# Shaping a helical minibinder against a cyclophilin-like domain

The target is a cyclophilin TM1367-like domain-containing protein from Thermoplasmata.

Target sequence: MDILCDVDGGISLKIRVREDATPTTEALLSALPFEGCASRWGDEVYFGAPFHTLLEEDARADMDVGEVAYWPDGDALALFFGKTPASIDDRPRAYSKCNVVGRMVSDPTILGAVRPGTRIRLSRL

Starting minibinder, 78 residues: NEEEERRERLREIVREAAERLYENPDEDPEDIYEEYVEKLSNREYKRIFARAFIELVELAKEKTEEEALEIIERKFFN

Folding the sequences together gives this model.
């Protein structure tokens, strides 16, 4: 299932939710639509999620460019598009383990224009 | 009141974590995070601390402790 991510300032991208349902993907889809206020953390945009789930068995901190994950510690969704302050190489790395929920099928580098404080909205297509 | 006292306690914990972060540039920030987040029993306050702390780690690269704490106060406590 694809969901829409709209960022104020004319940025729009699609997120493909992982096919194997998890408690986190179910919570995400059940919460749609919702808005958050963007934060930047290197080449990561994150914003608050209106749900809480526990770390899942396949949770990890090492990410690929384009992955979207939920961070239980901060109840936030993160959109990874490059190196973060936690990275040990050119790949994204979350501060701590996150539950992967999907990936951006649109070009994620467009997120480089997102400034802290920008509104982000997730909705069903 | 009790809610205001709990919020002030959260501010105090954030300030203590920032002080340790700034005074110990060679210490792994994850160790600081783990020590201070456990001082909070309320899940909402743990969530706020987590968000504030990762911002402190980034702010510490370019701001003084005082500047960083003012930014954190405006973002998370107002």
């Amino acid at each position: 299932m694809d969901i829409l991510c709209d960022v104020d300032g004319g940025i729009s991208l699609k997120i493909r939710v992982r096919e194997d349902a998890t408690p986190t993907t179910e919570a995400l889809l059940s919460a749609l639509p919702f808005e958050g206020c963007a934060s930047r953390w290197g080449d990561e945009v994150y914003f608050g999620a209106p749900f809480h789930t526990l770390l899942e068995e396949d949770a990890r901190a090492d990410m690929d460019v384009g992955e979207v994950a939920y961070w239980p510690d901060g109840d936030a969704l993160a959109l990874f598009f490059g190196k973060t302050p936690a990275s040990i190489d050119d790949r994204p790395r979350a501060y701590s383990k996150c539950n992967v929920v999907g990936r951006m099928v649109s070009d994620p580098t467009i997120l480089g224009a997102v400034r802290p404080g920008t509104r982000i909205r997730l909705s069903r297509l | 009141n009790e809610e205001e006292e709990r919020r002030e306690r959260l501010r105090e914990i954030v300030r203590e974590a920032a002080e340790r972060l700034y005074e110990n540039p060679d210490e792994d920030p994850e160790d600081i995070y783990e020590e201070y987040v456990e001082k909070l029993s309320n899940r909402e306050y743990k969530r706020i601390f987590a968000r504030a702390f990762i911002e402190l780690v980034e702010l510490a690269k370019e701001k003084t402790e005082e500047e960083a704490l003012e930014i954190i106060e405006r973002k998370f406590f107002n």

The site on the target combines an aromatic patch (Trp41, Tyr46, Trp71 and Tyr95) with an acidic stretch (Asp73, Gly74 and Asp75), bordered by loops. The binder lays helix 3 across both, while Tyr33 on its helix 2 hydrogen-bonds to target Asp73 and rests against target Tyr95.

All structures and mutational effects described here come from computational prediction, and none has been measured. Each round mutates the baseline, the best design so far, and its mutations are carried forward only if predicted binding improves.

## Helix 3 along the acidic stretch

Round 1 changes binder Arg51 to Ala and Ile54 to Leu, and predicted binding is reduced. In the baseline, Arg51 hydrogen-bonds to the backbone of target Gly74 and Asp75, while Ile54 sits in the aromatic patch. Alanine cannot make those bonds, but the variant has no reliable modelled placement, so the loss cannot be traced to either mutation.

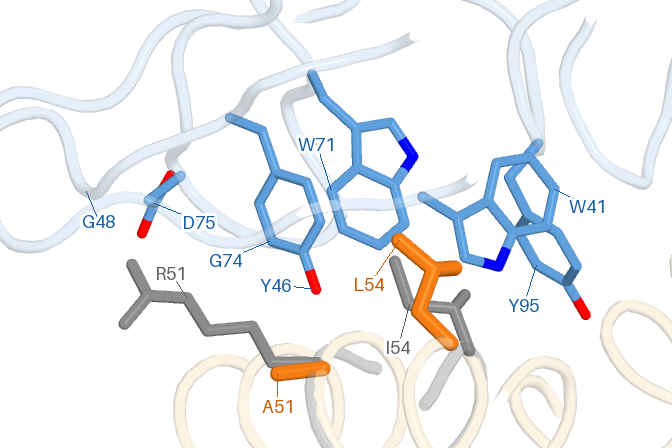
Arg51 to Ala and Ile54 to Leu near target Trp41, Trp71, Gly74 and Asp75, with old side chains gray, new ones orange and target residues blue. Throughout, dashed lines are the polar contacts of just the one model drawn; the description keeps to bonds found in a majority of the models.

Round 2 pairs Arg47 to Tyr with Ala50 to Val, and the variant is predicted to bind worse. Arg47 forms a salt bridge with target Asp75, and Ala50 fits against target Trp71 and Asp73. Tyrosine removes the charge and branched valine may crowd a close fit, although the new contacts are uncertain.

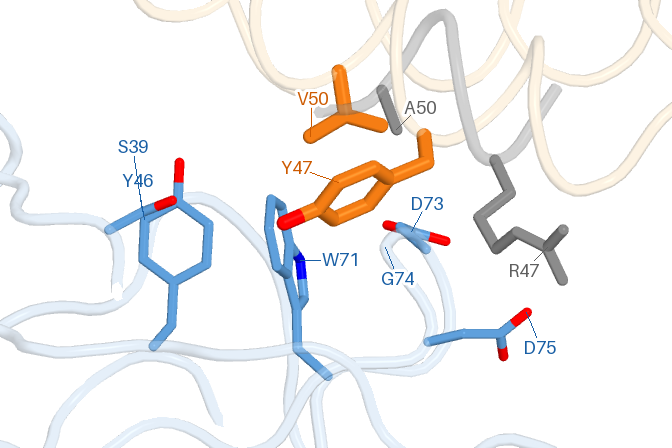
Arg47 to Tyr and Ala50 to Val beside target Trp71, Asp73 and Asp75.

In round 3, Arg51 to Leu leaves predicted binding essentially unchanged. Leucine still lies against target Gly74, but the hydrogen bonds to the target backbone disappear, as does the salt bridge from binder Arg47 to target Asp75. Nonpolar packing may compensate for these polar contacts. With no gain, the baseline keeps Arg51.

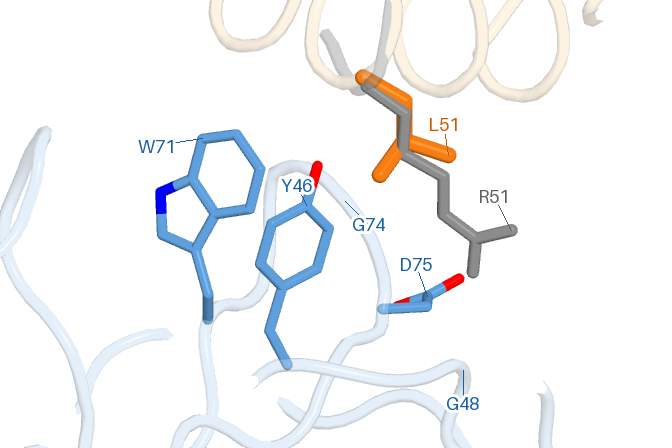
Arg51 to Leu with target Trp71, Gly74 and Asp75.

Round 4 introduces Lys46 to Trp and Arg47 to His, which together reduce predicted binding. Lys46 only grazes target Asp73, whereas Arg47 pairs with target Asp75. The variant cannot be placed with confidence, but stripping positive charge from beside these aspartates is a plausible cost.

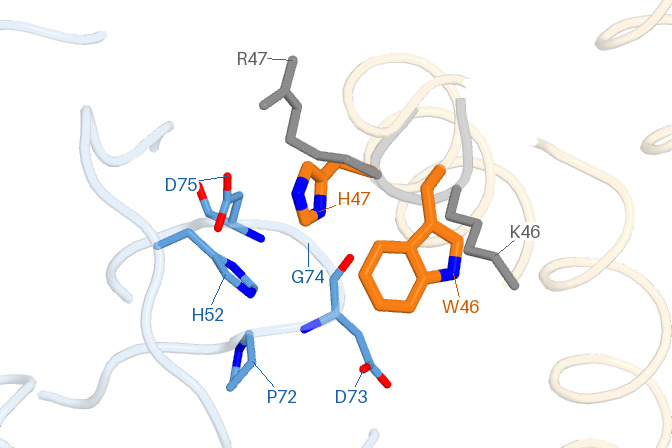
Lys46 to Trp and Arg47 to His near target His52, Asp73 and Asp75.

With Arg43 to Thr alone, the round 5 design is predicted to bind worse. Arg43 lies against target His52, hydrogen-bonds to it and forms a salt bridge with target Asp75. No dependable bound structure emerges; short, neutral threonine probably cannot span these partners.

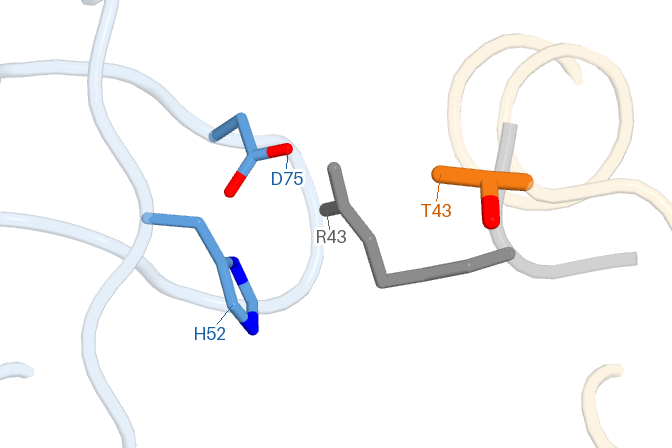
Arg43 to Thr beside target His52 and Asp75.

## In and around the aromatic patch

Round 6 combines Glu30 to Leu with Glu55 to Trp, and predicted binding is reduced. Glu30, on helix 2, makes only glancing contact with target Tyr95, while Glu55, on helix 3, hydrogen-bonds to target Tyr46. Losing that bond or adding a bulky ring could be responsible, as could the leucine, and the variant's geometry is too uncertain to decide.

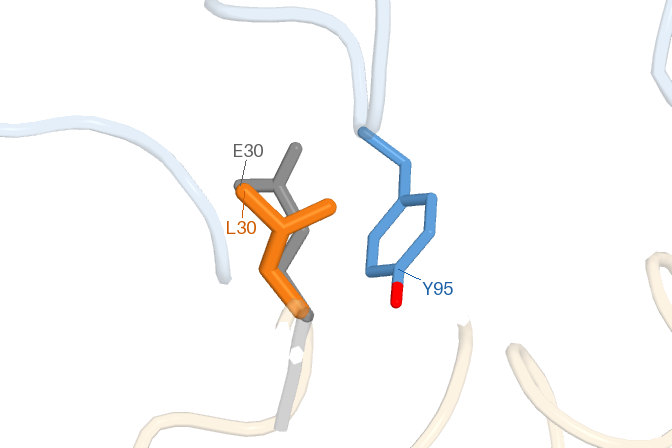
Glu30 to Leu near target Tyr95, with the variant superimposed on the earlier design's pose.

Round 7 combines Phe53 to Gln with Glu58 to Asn, and predicted binding is improved. Gln53 retains the contact phenylalanine had with target Tyr95. Asn58 settles against target Trp41, which glutamate only brushed. Elsewhere, binder Glu30, Val57 and Lys61 gain contacts with target Ser96, Trp41 and Pro85, respectively. The smaller side chains may let helix 3 seat more closely, though their contributions cannot be separated. Both enter the baseline.

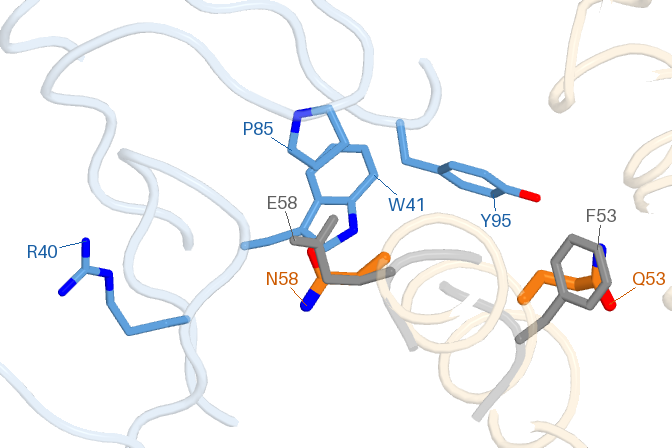
Phe53 to Gln and Glu58 to Asn among target Arg40, Trp41, Pro85 and Tyr95.

Ile54 to Leu and Lys61 to Glu, in round 8, leave predicted binding about unchanged. Like isoleucine, Leu54 contacts the whole aromatic patch and hydrogen-bonds through its backbone to target Trp41, suggesting that either isomer fits. Binder position 61 loses its contact with target Pro85, and binder Glu30 its contact with target Ser96, without evident net cost. Neither mutation is kept.

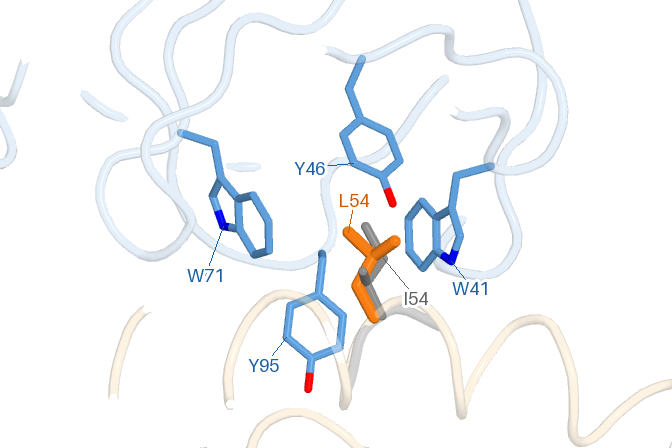
Ile54 to Leu among target Trp41, Tyr46, Trp71 and Tyr95.

Round 9 makes Ala50 to Met and Arg51 to Lys, and the design is predicted to bind far worse. Methionine may be too large for alanine's place against target Trp71 and Asp73, and lysine may not reproduce arginine's hydrogen bonds to the backbone of target Gly74 and Asp75. Both ideas rest on the old contacts, since the new arrangement is unresolved.

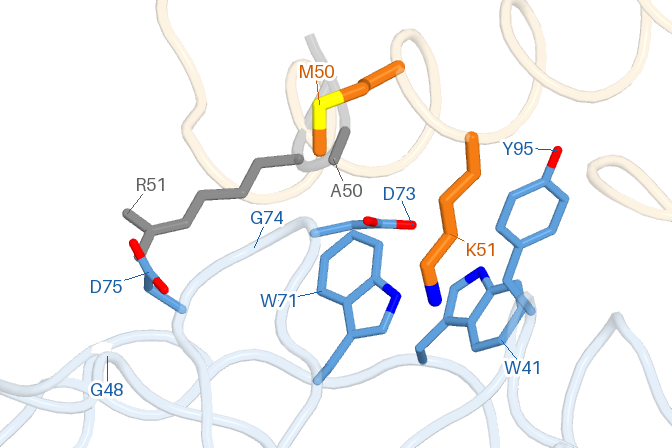
Ala50 to Met and Arg51 to Lys near target Trp71, Asp73, Gly74 and Asp75.

In round 10, Arg43 to His accompanies Ile54 to Leu, and predicted binding is effectively unchanged. His43 stays against target His52 and replaces the salt bridge to target Asp75 with a hydrogen bond, perhaps preserving a link that threonine could not. Leu54 again keeps the aromatic contacts. Binder Asn58 gains a contact with target Pro85, while binder Glu30 leaves target Ser96. The round 7 baseline stands.

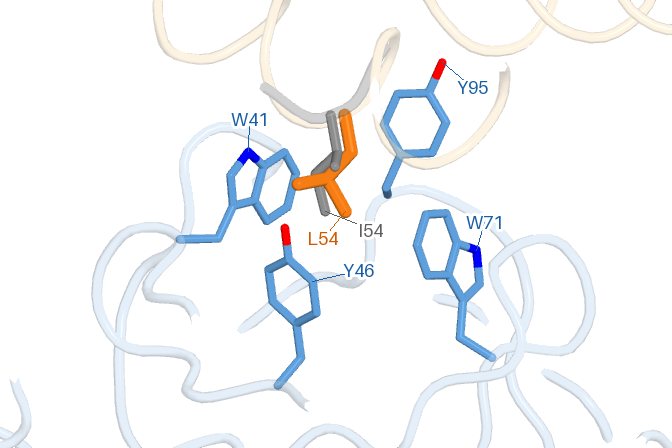
Ile54 to Leu with target Trp41, Tyr46, Trp71 and Tyr95.

Val57 to Glu, the sole mutation of round 11, reduces predicted binding. Valine offers a small nonpolar surface to target Trp41 and Tyr95. A carboxylate there would probably shed water without finding a countercharge, though the prediction gives no trustworthy position for it.

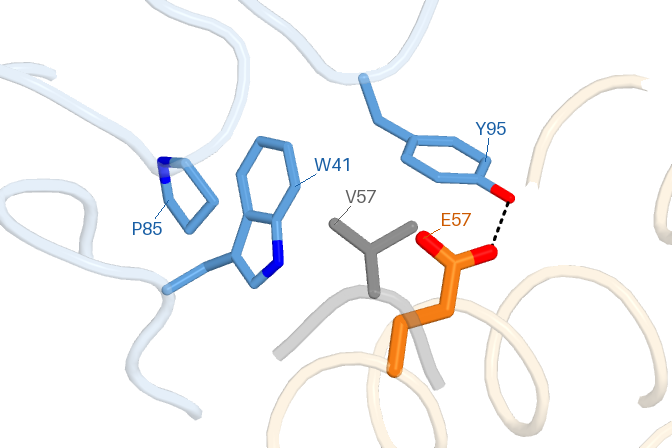
Val57 to Glu beside target Trp41, Pro85 and Tyr95.

Round 12 changes Tyr33 to Phe and Ile54 to Arg, giving a variant predicted to bind worse. Phenylalanine lacks the hydroxyl needed to hydrogen-bond to target Asp73, and arginine brings a long, charged side chain to the aromatic patch. Either could explain the loss, and how this variant docks remains unclear.

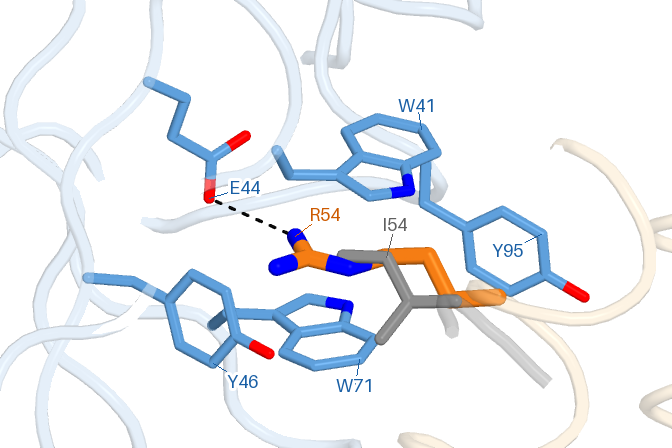
Ile54 to Arg among target Trp41, Glu44, Tyr46, Trp71 and Tyr95.

## The Tyr95 loop and the faces of helices 2 and 3

Round 13 changes Glu30 to Arg and Ile54 to Leu, giving a variant predicted to bind far better. Where Glu30 touched target Ser96, Arg30 lies against target Ala86, Arg93 and Tyr95 and hydrogen-bonds to the backbone of target Ala94 and Tyr95. It brings a like charge close to target Arg93, but binder Asp28 gains a salt bridge to that residue, which may offset the repulsion. Binder Tyr33 also reaches target Ser96.

Leu54 keeps the contacts of isoleucine. The new interactions cluster around Arg30, suggesting that it drives the gain, but neither mutation is tested alone. Both join the baseline.

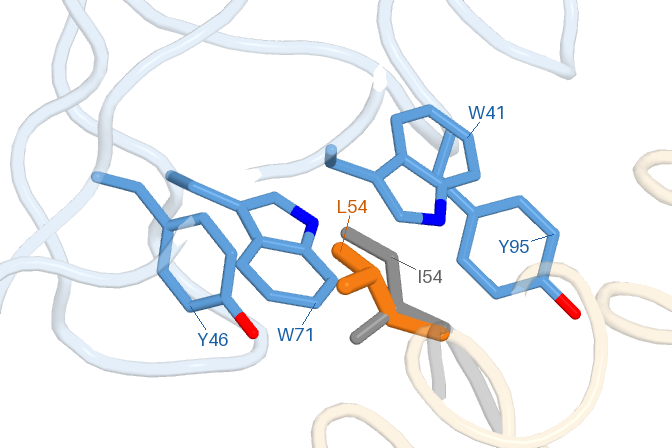
Ile54 to Leu against target Trp41, Tyr46, Trp71 and Tyr95.

After Lys46 to His in round 14, predicted binding is reduced. Both side chains merely skim target Asp73, so the local contacts do not explain the result. Farther away, binder Arg30 loses contact with target Ala86 and binder Val57 with target Tyr95, which may reflect a small shift in seating.

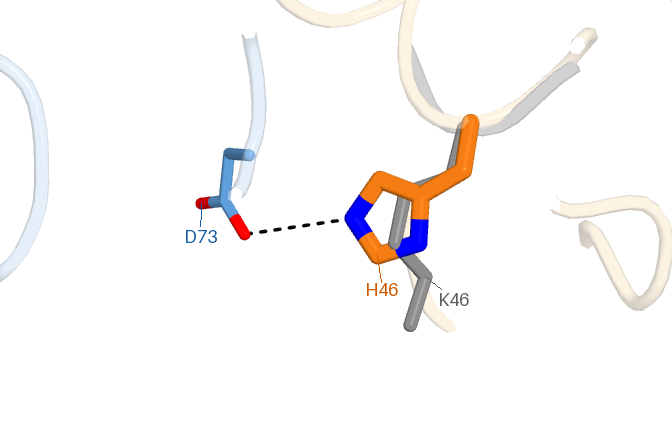
Lys46 to His next to target Asp73.

Round 15 pairs Arg30 to Leu with Leu54 to Pro, and predicted binding is greatly reduced. Leu30 hardly reaches target Tyr95 and Ser96, and its side chain cannot hydrogen-bond to the loop. Pro54 keeps the backbone hydrogen bond to target Trp41 but loses target Tyr46, and proline may also distort helix 3. Binder Tyr33 and Val57 come away from target Ser96 and Tyr95, respectively. Either mutation could contribute.

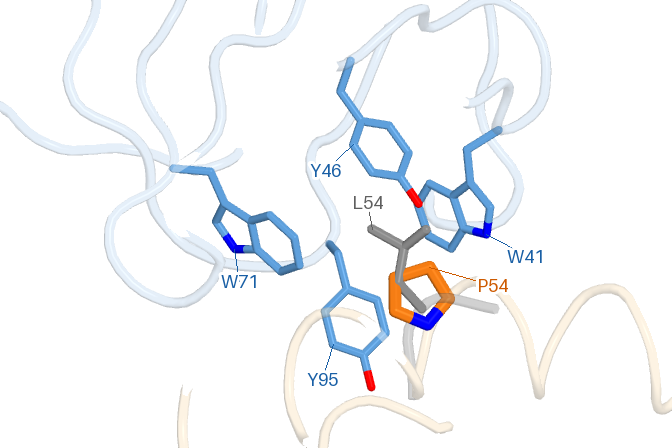
Leu54 to Pro among target Trp41, Tyr46, Trp71 and Tyr95.

In round 16, Arg51 to Leu improves predicted binding and is kept. Leucine again rests on target Gly74 and gives up arginine's hydrogen bonds, while binder Tyr33 loses its packing against target Asp73 but retains the hydrogen bond. These contacts do not account for the gain. The same mutation was neutral in round 3, so its value appears to depend on the surrounding sequence.

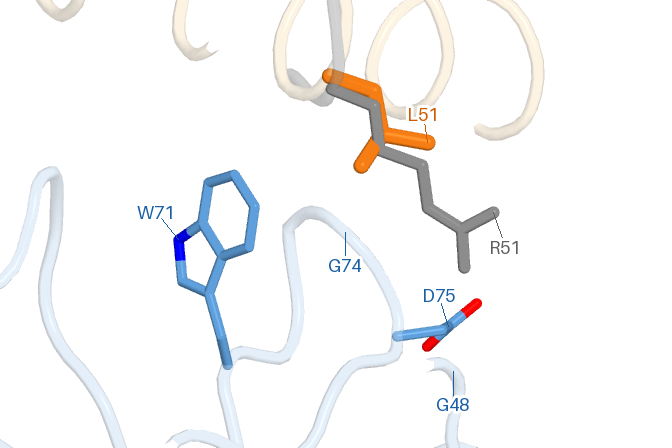
Arg51 to Leu near target Gly48, Trp71, Gly74 and Asp75.

## The whole interface

The round 16 design is the best overall and is predicted to bind far better than the starting design. It carries Glu30 to Arg, Arg51 to Leu, Phe53 to Gln, Ile54 to Leu and Glu58 to Asn.

Final sequence: NEEEERRERLREIVREAAERLYENPDEDPRDIYEEYVEKLSNREYKRIFALAQLELVNLAKEKTEEEALEIIERKFFN

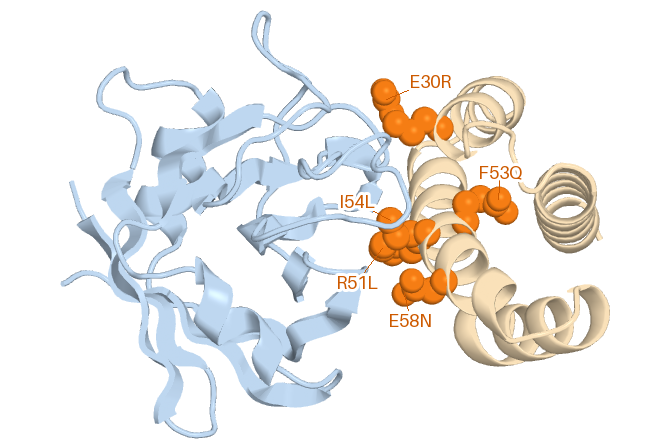
The whole final complex, with the target pale blue, the binder pale orange and side chains that differ from the start as orange spheres.

At the aromatic patch, the predictions favor compact nonpolar binder residues: alanine at 50, leucine or isoleucine at 54 and valine at 57. Neutral Gln53 and Asn58 are favored as a pair, and leucine suits position 51, over target Gly74, once the other changes are present.

Around this core, they favor polar side chains that reach their partners. Binder Arg30, introduced with Leu54, engages the backbone of the target's Tyr95 loop, with binder Asp28 pairing with target Arg93 and binder Tyr33 bonding to target Asp73. Toward the acidic stretch, the binder does best with arginine or histidine at 43 and with Lys46 and Arg47 retained.

The predictions argue against threonine at 43, histidine at 46 and glutamate at 57. Less certainly, because the evidence comes from paired mutations, they also discourage leucine at 30, extra bulk at 50, arginine or proline at 54, and removing the hydrogen-bonding groups of Tyr33 or Glu55.